# Designing a nanobody against a bacterial outer membrane lipoprotein-sorting protein

The target is a bacterial outer membrane lipoprotein-sorting protein, possibly just one domain of it: MELNEIMNELKSLGTERTKKIYISNGAKEPVFGVTISAMKPIFKKIKYNQPLAEQLYATGNYDAMYLAGMIAKKN

The starting nanobody, numbered straight along the chain rather than by an antibody scheme: EVQLVESGGGLVQTGGSLRLSCTASGSISSFNLMGWYRQVPGTQYELVAGILSSGGTRYEDSVKGRFTISRDNAKNTLYLQMNSLKPEDTGMYYCAGINSSTFRMSWGQGTQVTVSS

Predicted structure:
């Protein structure tokens, strides 16, 4: 999957309820509101991918930054 | 390169509590996203809890209400307070952070948590 496909999927998986919870816990916009459970299928498709993790982190999107942590290669 | 060292693991009975600590060899302010991950041998790493430098926290569903992640820049330490522990919380717990300049992930060596029934 490429970055724009992942960002579109994250947006589609987000909910306003989850987004409000994240913001109440200190998240800063932009936030889609995607649970860790909802991200797991994305992680299984892309596995560990360090270049993609760097791209996701660089978007500044709260959910994308957490996905970056899940797919970053362990050194 | 900033290195991370975990401590605070151990053997505890169901219902018990542990506090994990993760100390950086450099400043933890070099990491924006930090988190705790766990692994049972033969399984994939699971994000347990994450925290951004801005304070935004996120928890895996099975630990919500029981675990609290916190970050103390003055002590250069990331914490995971684990309460109401269950046998399924057993695993090796790793501290990790993404460097805000290089976007590379740094991992600790891990600390074992074992919850007996």
């Amino acid at each position: 999957m490429e970055l724009n496909e992942i960002m579109n999927e994250l947006k589609s998986l987000g909910t306003e309820r989850t987004k409000k919870i994240y913001i109440s816990n200190g998240a800063k916009e932009p936030v889609f509101g995607v649970t860790i459970s909802a991200m797991k299928p994305i992680f299984k498709k892309i596995k560990y991918n360090q270049p993609l993790a760097e791209q996701l982190y660089a978007t500044g999107n709260y959910d994308a930054m957490y996905l970056a942590g899940m797919i970053a290669k362990k050194n | 390169e900033v290195q991370l060292v975990e401590s605070g693991g151990g053997l505890v009975q169901t219902g018990g509590s542990l506090r994990l600590s993760c100390t950086a060899s450099g400043s933890i302010s070099s990491f924006n996203l930090m988190g705790w991950y766990r692994q049972v041998p033969g399984t994939q790493y699971e994000l347990v809890a994450g925290i951004l430098s801005s304070g935004g926290t996120r928890y895996e569903d099975s630990v919500k209400g029981r675990f609290t992640i916190s970050r103390d820049n003055a002590k250069n330490t990331l914490y995971l307070q684990m309460n109401s522990l269950k046998p399924e919380d057993t695993g090796m717990y790793y501290c990790a952070g993404i460097n805000s300049s290089t976007f590379r992930m740094s991992w600790g060596q891990g600390t074992q948590v074992t919850v007996s029934s």

Every structure and every verdict on binding here is a computed prediction, not a measurement.

Mutant 1. What happens when L33A in the binder's CDR1 is paired with G56S in CDR2? Prediction: the pair is inferior to the starting design by the score. Both original residues touch target Y66, L33 by packing against it and G56 through a backbone hydrogen bond. The mutant has no reliable docked arrangement. Alanine may be too short to reach the ring, or serine may restrict a backbone that needs glycine's freedom, but the two effects cannot be separated.

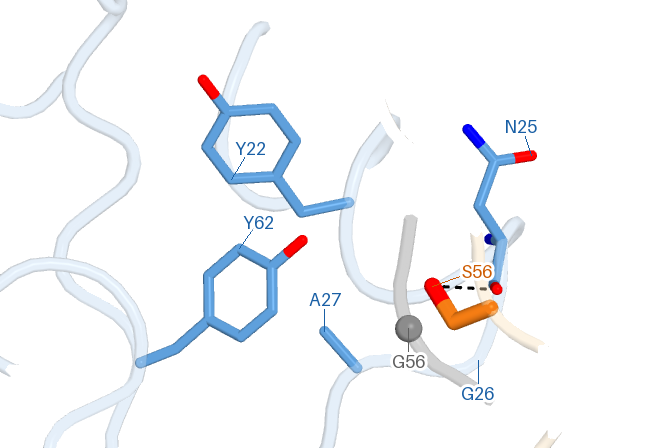
G56S near target Y22, N25, G26, A27 and Y62, with the old side chain in gray, the new one in orange and target residues in blue. Dashes in these pictures mark polar contacts in a single prediction; the discussion ignores those that don't recur across predictions.

Mutant 2. What does Y59M do in CDR2? Prediction: the score is essentially unchanged. The tyrosine only grazes target I36, and so does the methionine. A side chain this peripheral probably has little to gain or lose, and the starting design stays in place.

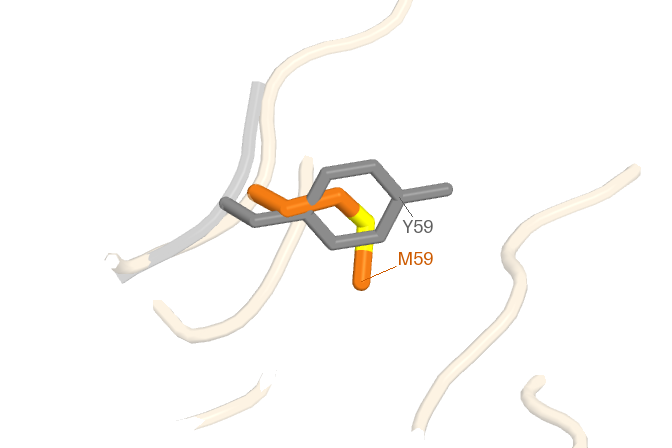
Y59M, with no target residue near enough to be drawn.

Mutant 3. How does M105E in CDR3 fare? Prediction: by the score, it is inferior. Binder M105 rests on target G69 and A72, small residues that offer a flat, mostly nonpolar surface. With glutamate, the complex is no longer modelled with confidence. A likely reason is that a carboxylate pays to shed its water here and gets little in return.

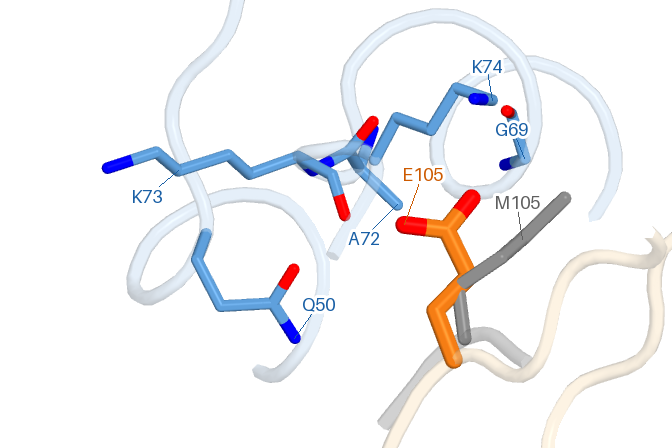
M105E overlaid on the earlier design's pose, near target Q50, G69, A72, K73 and K74.

Mutant 4. What comes of R58I in CDR2? Prediction: this mutant is superior by the score and becomes the best design so far. The arginine packs against target Y22, I36 and Y66, hydrogen-bonds to Y22 and the V34 backbone, and forms a salt bridge with D63. Isoleucine keeps the packing and gives up all those polar links. Elsewhere, binder Y45 gains a hydrogen bond to target K74, while binder T57 loses its backbone bond to target N25. The site seems to prefer a compact hydrophobic group, perhaps because arginine's bonds do not repay the cost of burying a long, charged side chain.

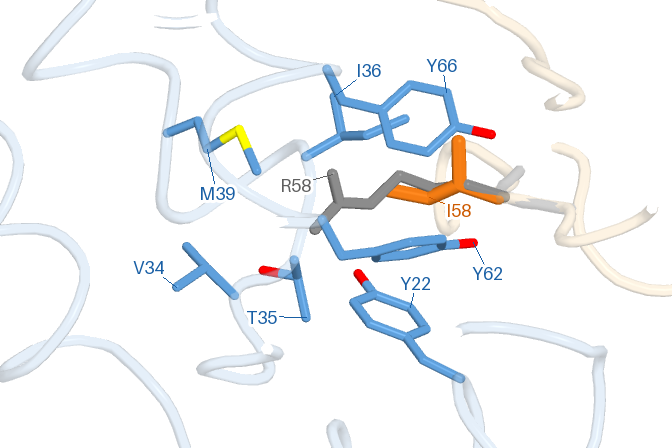
R58I among target Y22, V34, I36, Y62 and Y66.

Mutant 5. With I58 carried forward, what is the effect of G50S in CDR2? Prediction: the score marks it as far inferior. Binder G50 hydrogen-bonds through its backbone to target Y66, and the serine version finds no dependable pose. Glycine lets a neighbor come right up to the main chain, so even a small side chain may obstruct that tyrosine.

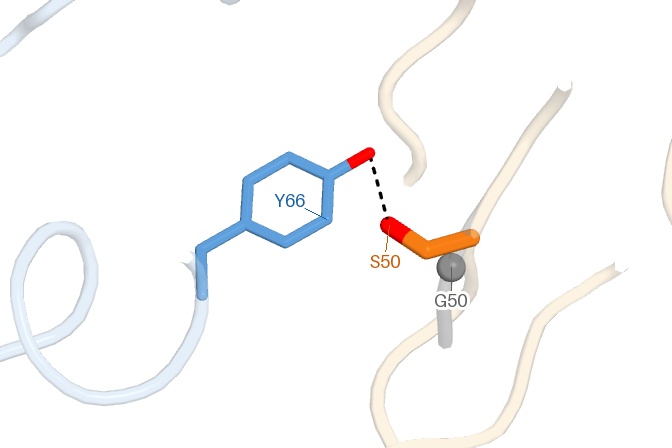
G50S beside target Y66.

Mutant 6. How does the design respond to T57Y in CDR2? Prediction: it is superior by the score, and takes over as the best design so far. The threonine contributes a backbone hydrogen bond to target Y62. Tyrosine retains it and also reaches target N25, both packing against it and hydrogen-bonding to it, as a ring tipped with a hydroxyl is well equipped to do. Binder G50 and I51 lose their backbone bonds to target Y66, but the new contact apparently outweighs that loss.

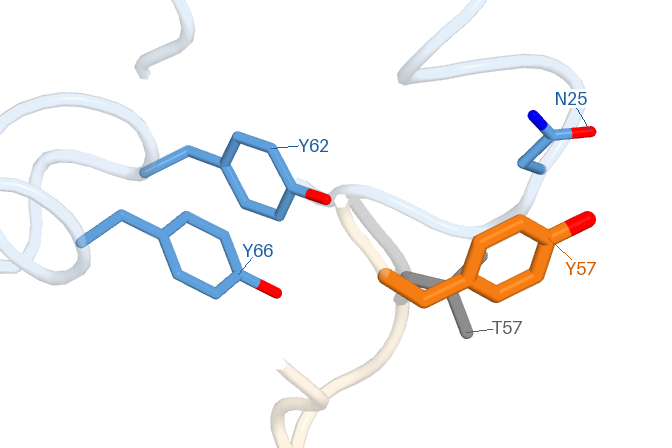
T57Y with target N25, Y62 and Y66.

Mutant 7. On top of R58I and T57Y, what do I98D and T102I do together in CDR3? Prediction: the double mutant is superior by the score and is now the best design so far. Binder I98 packs against the target's Y57, whereas D98 hydrogen-bonds to it, a natural pairing of carboxylate and tyrosine hydroxyl. Position 102 makes no lasting contact as either residue. Other contacts appear too: binder L47 packs on target Y66, binder F103 on target A53, and binder E60 hydrogen-bonds to target S37. The aspartate is the more visible change, but neither mutation is tested alone, so the credit belongs to the pair and both are kept.

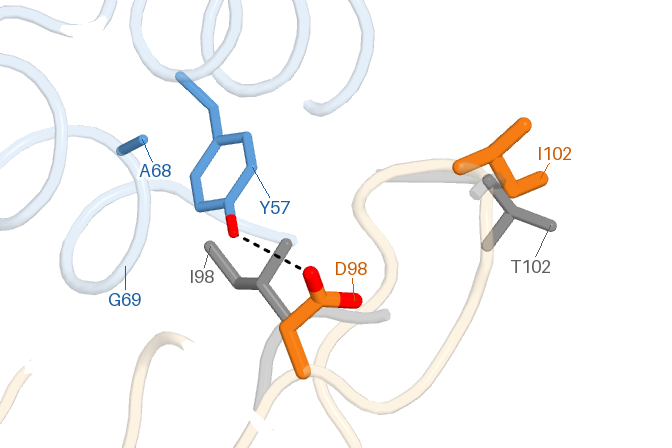
I98D and T102I, with target Y57, A68 and G69.

Mutant 8. What about L33I in CDR1? Prediction: it is inferior by a wide margin in the score. In the best design so far, binder L33 packs against two target tyrosines, Y57 and Y66. With isoleucine, the nanobody cannot be placed confidently. The two residues have the same size and similar hydrophobicity, so shape is the likely issue: isoleucine branches next to the backbone, leucine one carbon farther out.

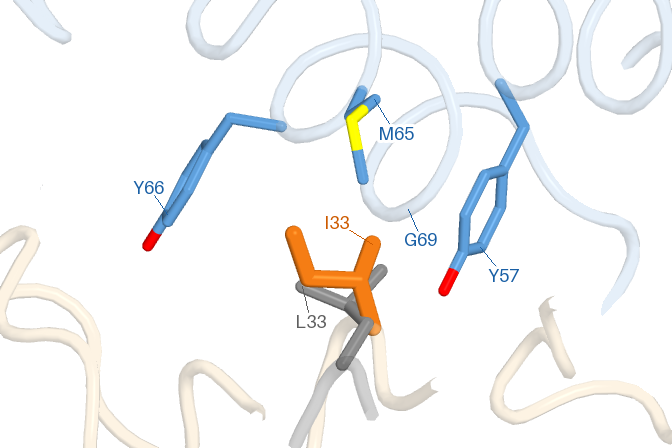
L33I near target Y57, M65, Y66 and G69.

Mutant 9. What does I58R do in the current CDR2? Prediction: the score finds it far inferior. Arginine regains its hydrogen bonds to target Y22 and the V34 backbone, along with the D63 salt bridge. It still packs against Y22 and Y66, but touches Y62 in place of I36. Binder E60 loses its bond to target S37, and binder Y45 picks up packing on target Y48. This agrees with mutant 4 and suggests that a snug nonpolar fit against I36 is worth more here than extra polar bonds.

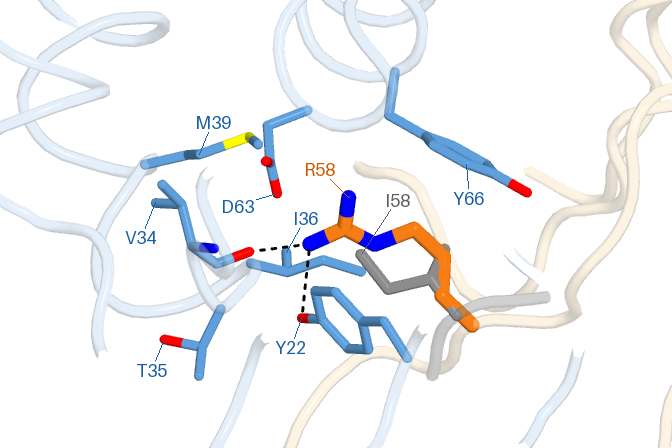
I58R among target Y22, V34, I36, D63 and Y66.

Mutant 10. What follows from combining G56R in CDR2 with F103L in CDR3? Prediction: this combination is far inferior by the score. Binder G56 now makes a backbone-to-backbone hydrogen bond with target G26. Binder F103 spreads across target A53, E54, Y57, A68 and A72, and its backbone bonds to Q50. No trustworthy pose emerges for the mutant. Arginine could crowd the loop around G26, and leucine could underfill the ring's site, but this mutant alone cannot assign the blame.

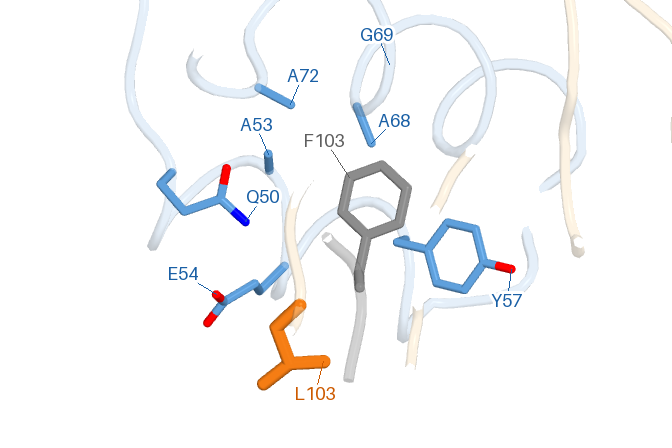
F103L overlaid on the earlier design's pose, near target Q50, A53, E54, Y57, A68 and A72.

Mutant 11. How do L33K in CDR1 and G56H in CDR2 fare together? Prediction: by the score, they are far inferior to the best design so far. The docking becomes uncertain, so nothing definite replaces L33's packing on target Y57 and Y66 or G56's bond to target G26. Lysine brings a charge to a hydrophobic contact, and histidine adds a ring where two backbones meet. Either could be responsible.

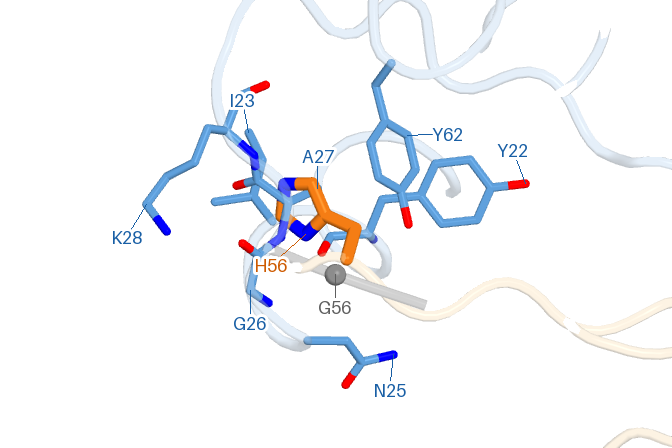
G56H overlaid on the earlier design's pose, near target Y22, N25, G26, A27 and Y62.

Mutant 12. What is the result of G50N in CDR2? Prediction: a far inferior design by the score. Binder G50 by now only brushes target Y66, and asparagine packs against it directly. However, binder L33 loses its own contact with Y66, and binder L47 comes off target I36. Binder Y45 trades its hydrogen bond to target K74 for one to the A72 backbone, plus packing on Y48 and K73. The added side chain seems to act as a wedge, gaining a contact while displacing more useful ones.

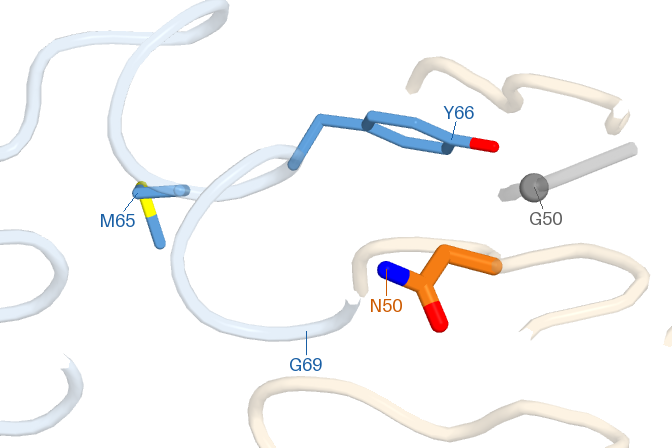
G50N beside target M65, Y66 and G69.

Mutant 13. Where does F103I in CDR3 leave the design? Prediction: it comes out far inferior by the score. Isoleucine keeps none of phenylalanine's contacts around target A53, Y57 and A68, and is modelled against Y22, on a different part of the target. Binder Y37 leaves target G69, and the binder's Y57 loses both its packing and its hydrogen bond with target N25. Such distant effects suggest that the phenyl ring helps set the orientation of the whole nanobody.

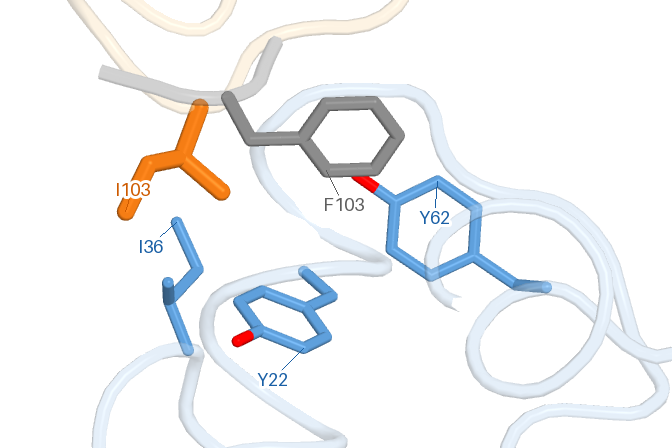
F103I with the previous binder overlaid on the mutant's pose, near target Y22, I36 and Y62.

Mutant 14. How does L33Y play out in CDR1? Prediction: the score rates this one far inferior. Tyrosine still packs against the target's Y57, but contacts M65 instead of Y66, and the binder shifts position. Hydrogen bonds from binder N32 to target Y57 and from binder Y45 to target K74 disappear, as does binder L47's packing on target Y66. The ring is probably too bulky for a space that leucine fits closely.

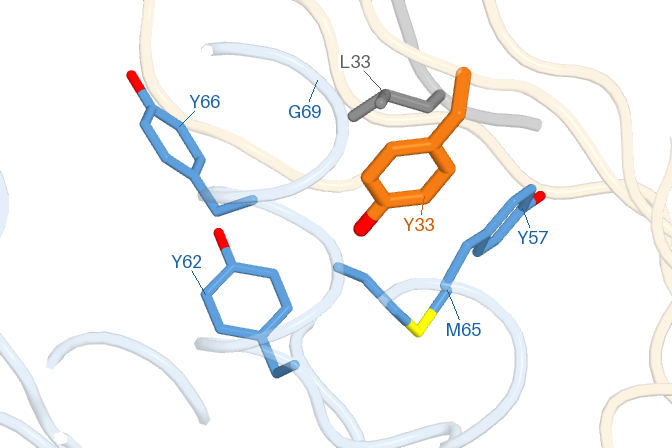
L33Y among target Y57, Y62, M65, Y66 and G69.

Mutant 15. What does F103L do by itself in CDR3? Prediction: it is far inferior by the score. Phenylalanine's broad contact with target A53, E54, Y57, A68 and A72 gives way to a complex with no settled pose. This mutation is thus enough to account for mutant 10, leaving the effect of G56R unknown. Hydrophobicity alone appears insufficient without the reach and flat face of a ring.

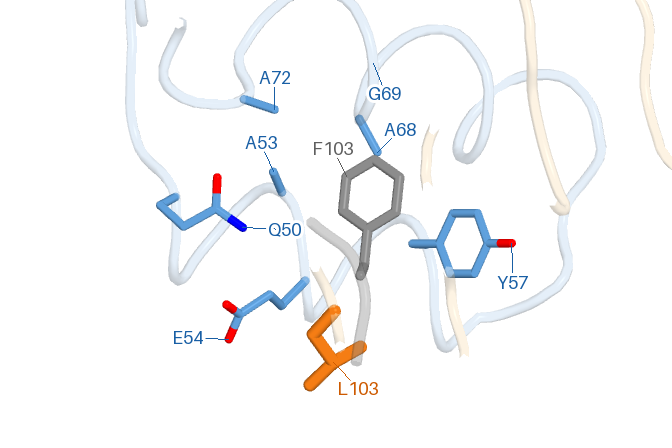
F103L alone, overlaid on the earlier design's pose, near target Q50, A53, E54, Y57, A68 and A72.

Mutant 16. What happens with G50E in CDR2? Prediction: the mutant is inferior by the score, and greatly so. Glycine sits lightly against target Y66, while the glutamate version cannot be docked reliably. Burying a charge may add to the cost, but neutral serine and asparagine also fare badly, making lack of room the simpler explanation.

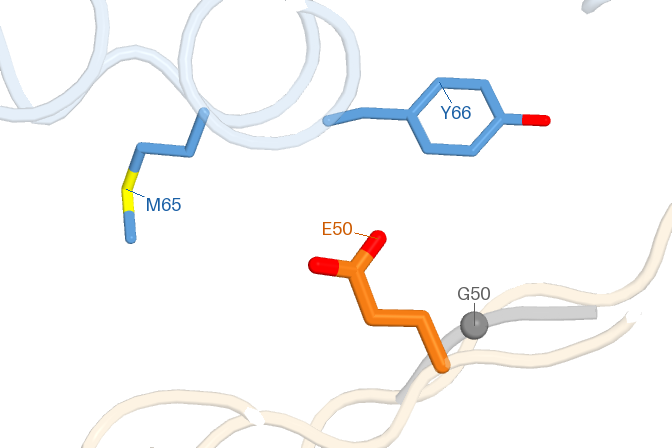
G50E beside target M65 and Y66.

Mutant 17. How about F103A in CDR3? Prediction: by the score, alanine is far inferior. Its methyl group could cover little of the surface that phenylalanine spans between target A53 and A72, and no convincing pose is found. The backbone could in principle still bond to target Q50, so the result, like those for leucine and isoleucine, points to the ring as the important part.

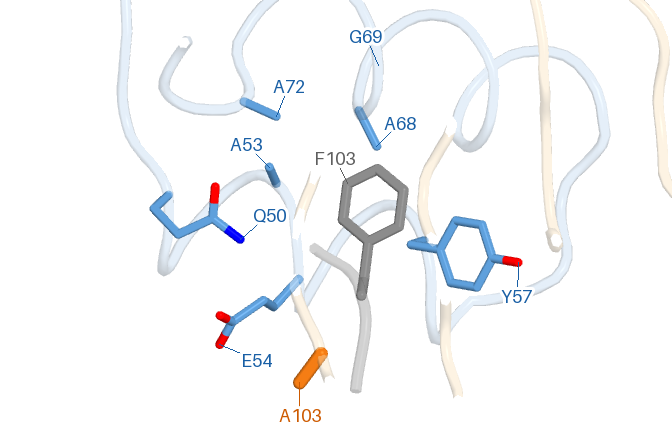
F103A overlaid on the earlier design's pose, near target Q50, A53, E54, Y57, A68 and A72.

Mutant 18. What is the effect of G50R in CDR2? Prediction: the score places it far inferior to the best design so far. In place of glycine's slight touch on target Y66, there is no well-defined interface. Small, polar, acidic and basic replacements all do poorly at this position, which suggests that the trouble is having a side chain there at all.

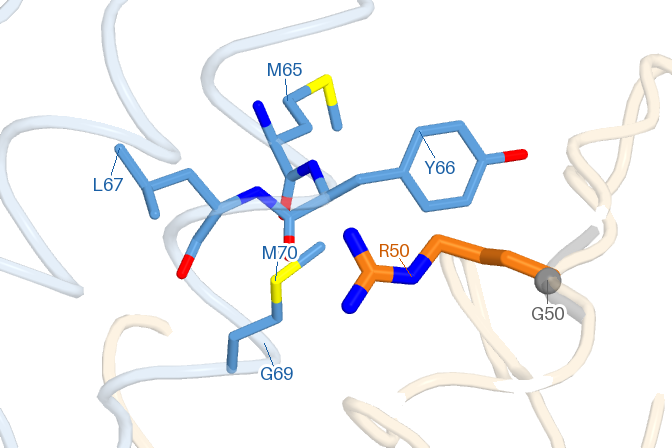
G50R overlaid on the earlier design's pose, near target M65, Y66, L67, G69 and M70.

The best design overall is mutant 7, which carries T57Y, R58I, I98D and T102I. It is far superior to the starting nanobody by the score, and its interface is predicted with confidence.

Its sequence is: EVQLVESGGGLVQTGGSLRLSCTASGSISSFNLMGWYRQVPGTQYELVAGILSSGGYIYEDSVKGRFTISRDNAKNTLYLQMNSLKPEDTGMYYCAGDNSSIFRMSWGQGTQVTVSS

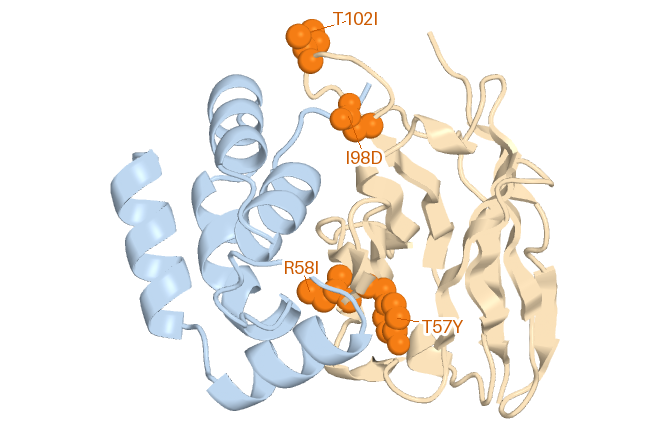
The whole final complex, with the target in pale blue, the binder in pale orange and the side chains that differ from the start as orange spheres.

So what does this target want from a binder? The predictions favor closely fitted nonpolar side chains against its tyrosine-rich helical surface. That means leucine at binder position 33, against target Y57 and Y66; isoleucine at 58, against target Y22, I36 and Y66; and phenylalanine at 103, across target A53, E54, Y57, A68 and A72. Position 105, over target A72, does better with methionine than with glutamate, and position 50 should stay glycine, apparently to leave room for target Y66.

Polar contacts are favored around that core. Tyrosine at binder position 57 reaches target N25, and D98 bonds to the target's Y57, though it is supported only in combination with I102. Glycine at 56, bonded to target G26, is the cautious choice, since it is never changed alone. Position 59 accepts methionine as readily as tyrosine. Binder N32 and L52 and the framework also contribute, including L47 on target I36, Y66 and M70, E46 and E60 on K40, and Y45, Y94 and W107 on K74, but none of these is tested by mutation.

The predictions argue against adding a side chain at 50, changing the branching or bulk at 33, shrinking the ring at 103, and placing arginine at 58 or glutamate at 105. On this surface, they favor a side chain that fits over one that simply makes more bonds.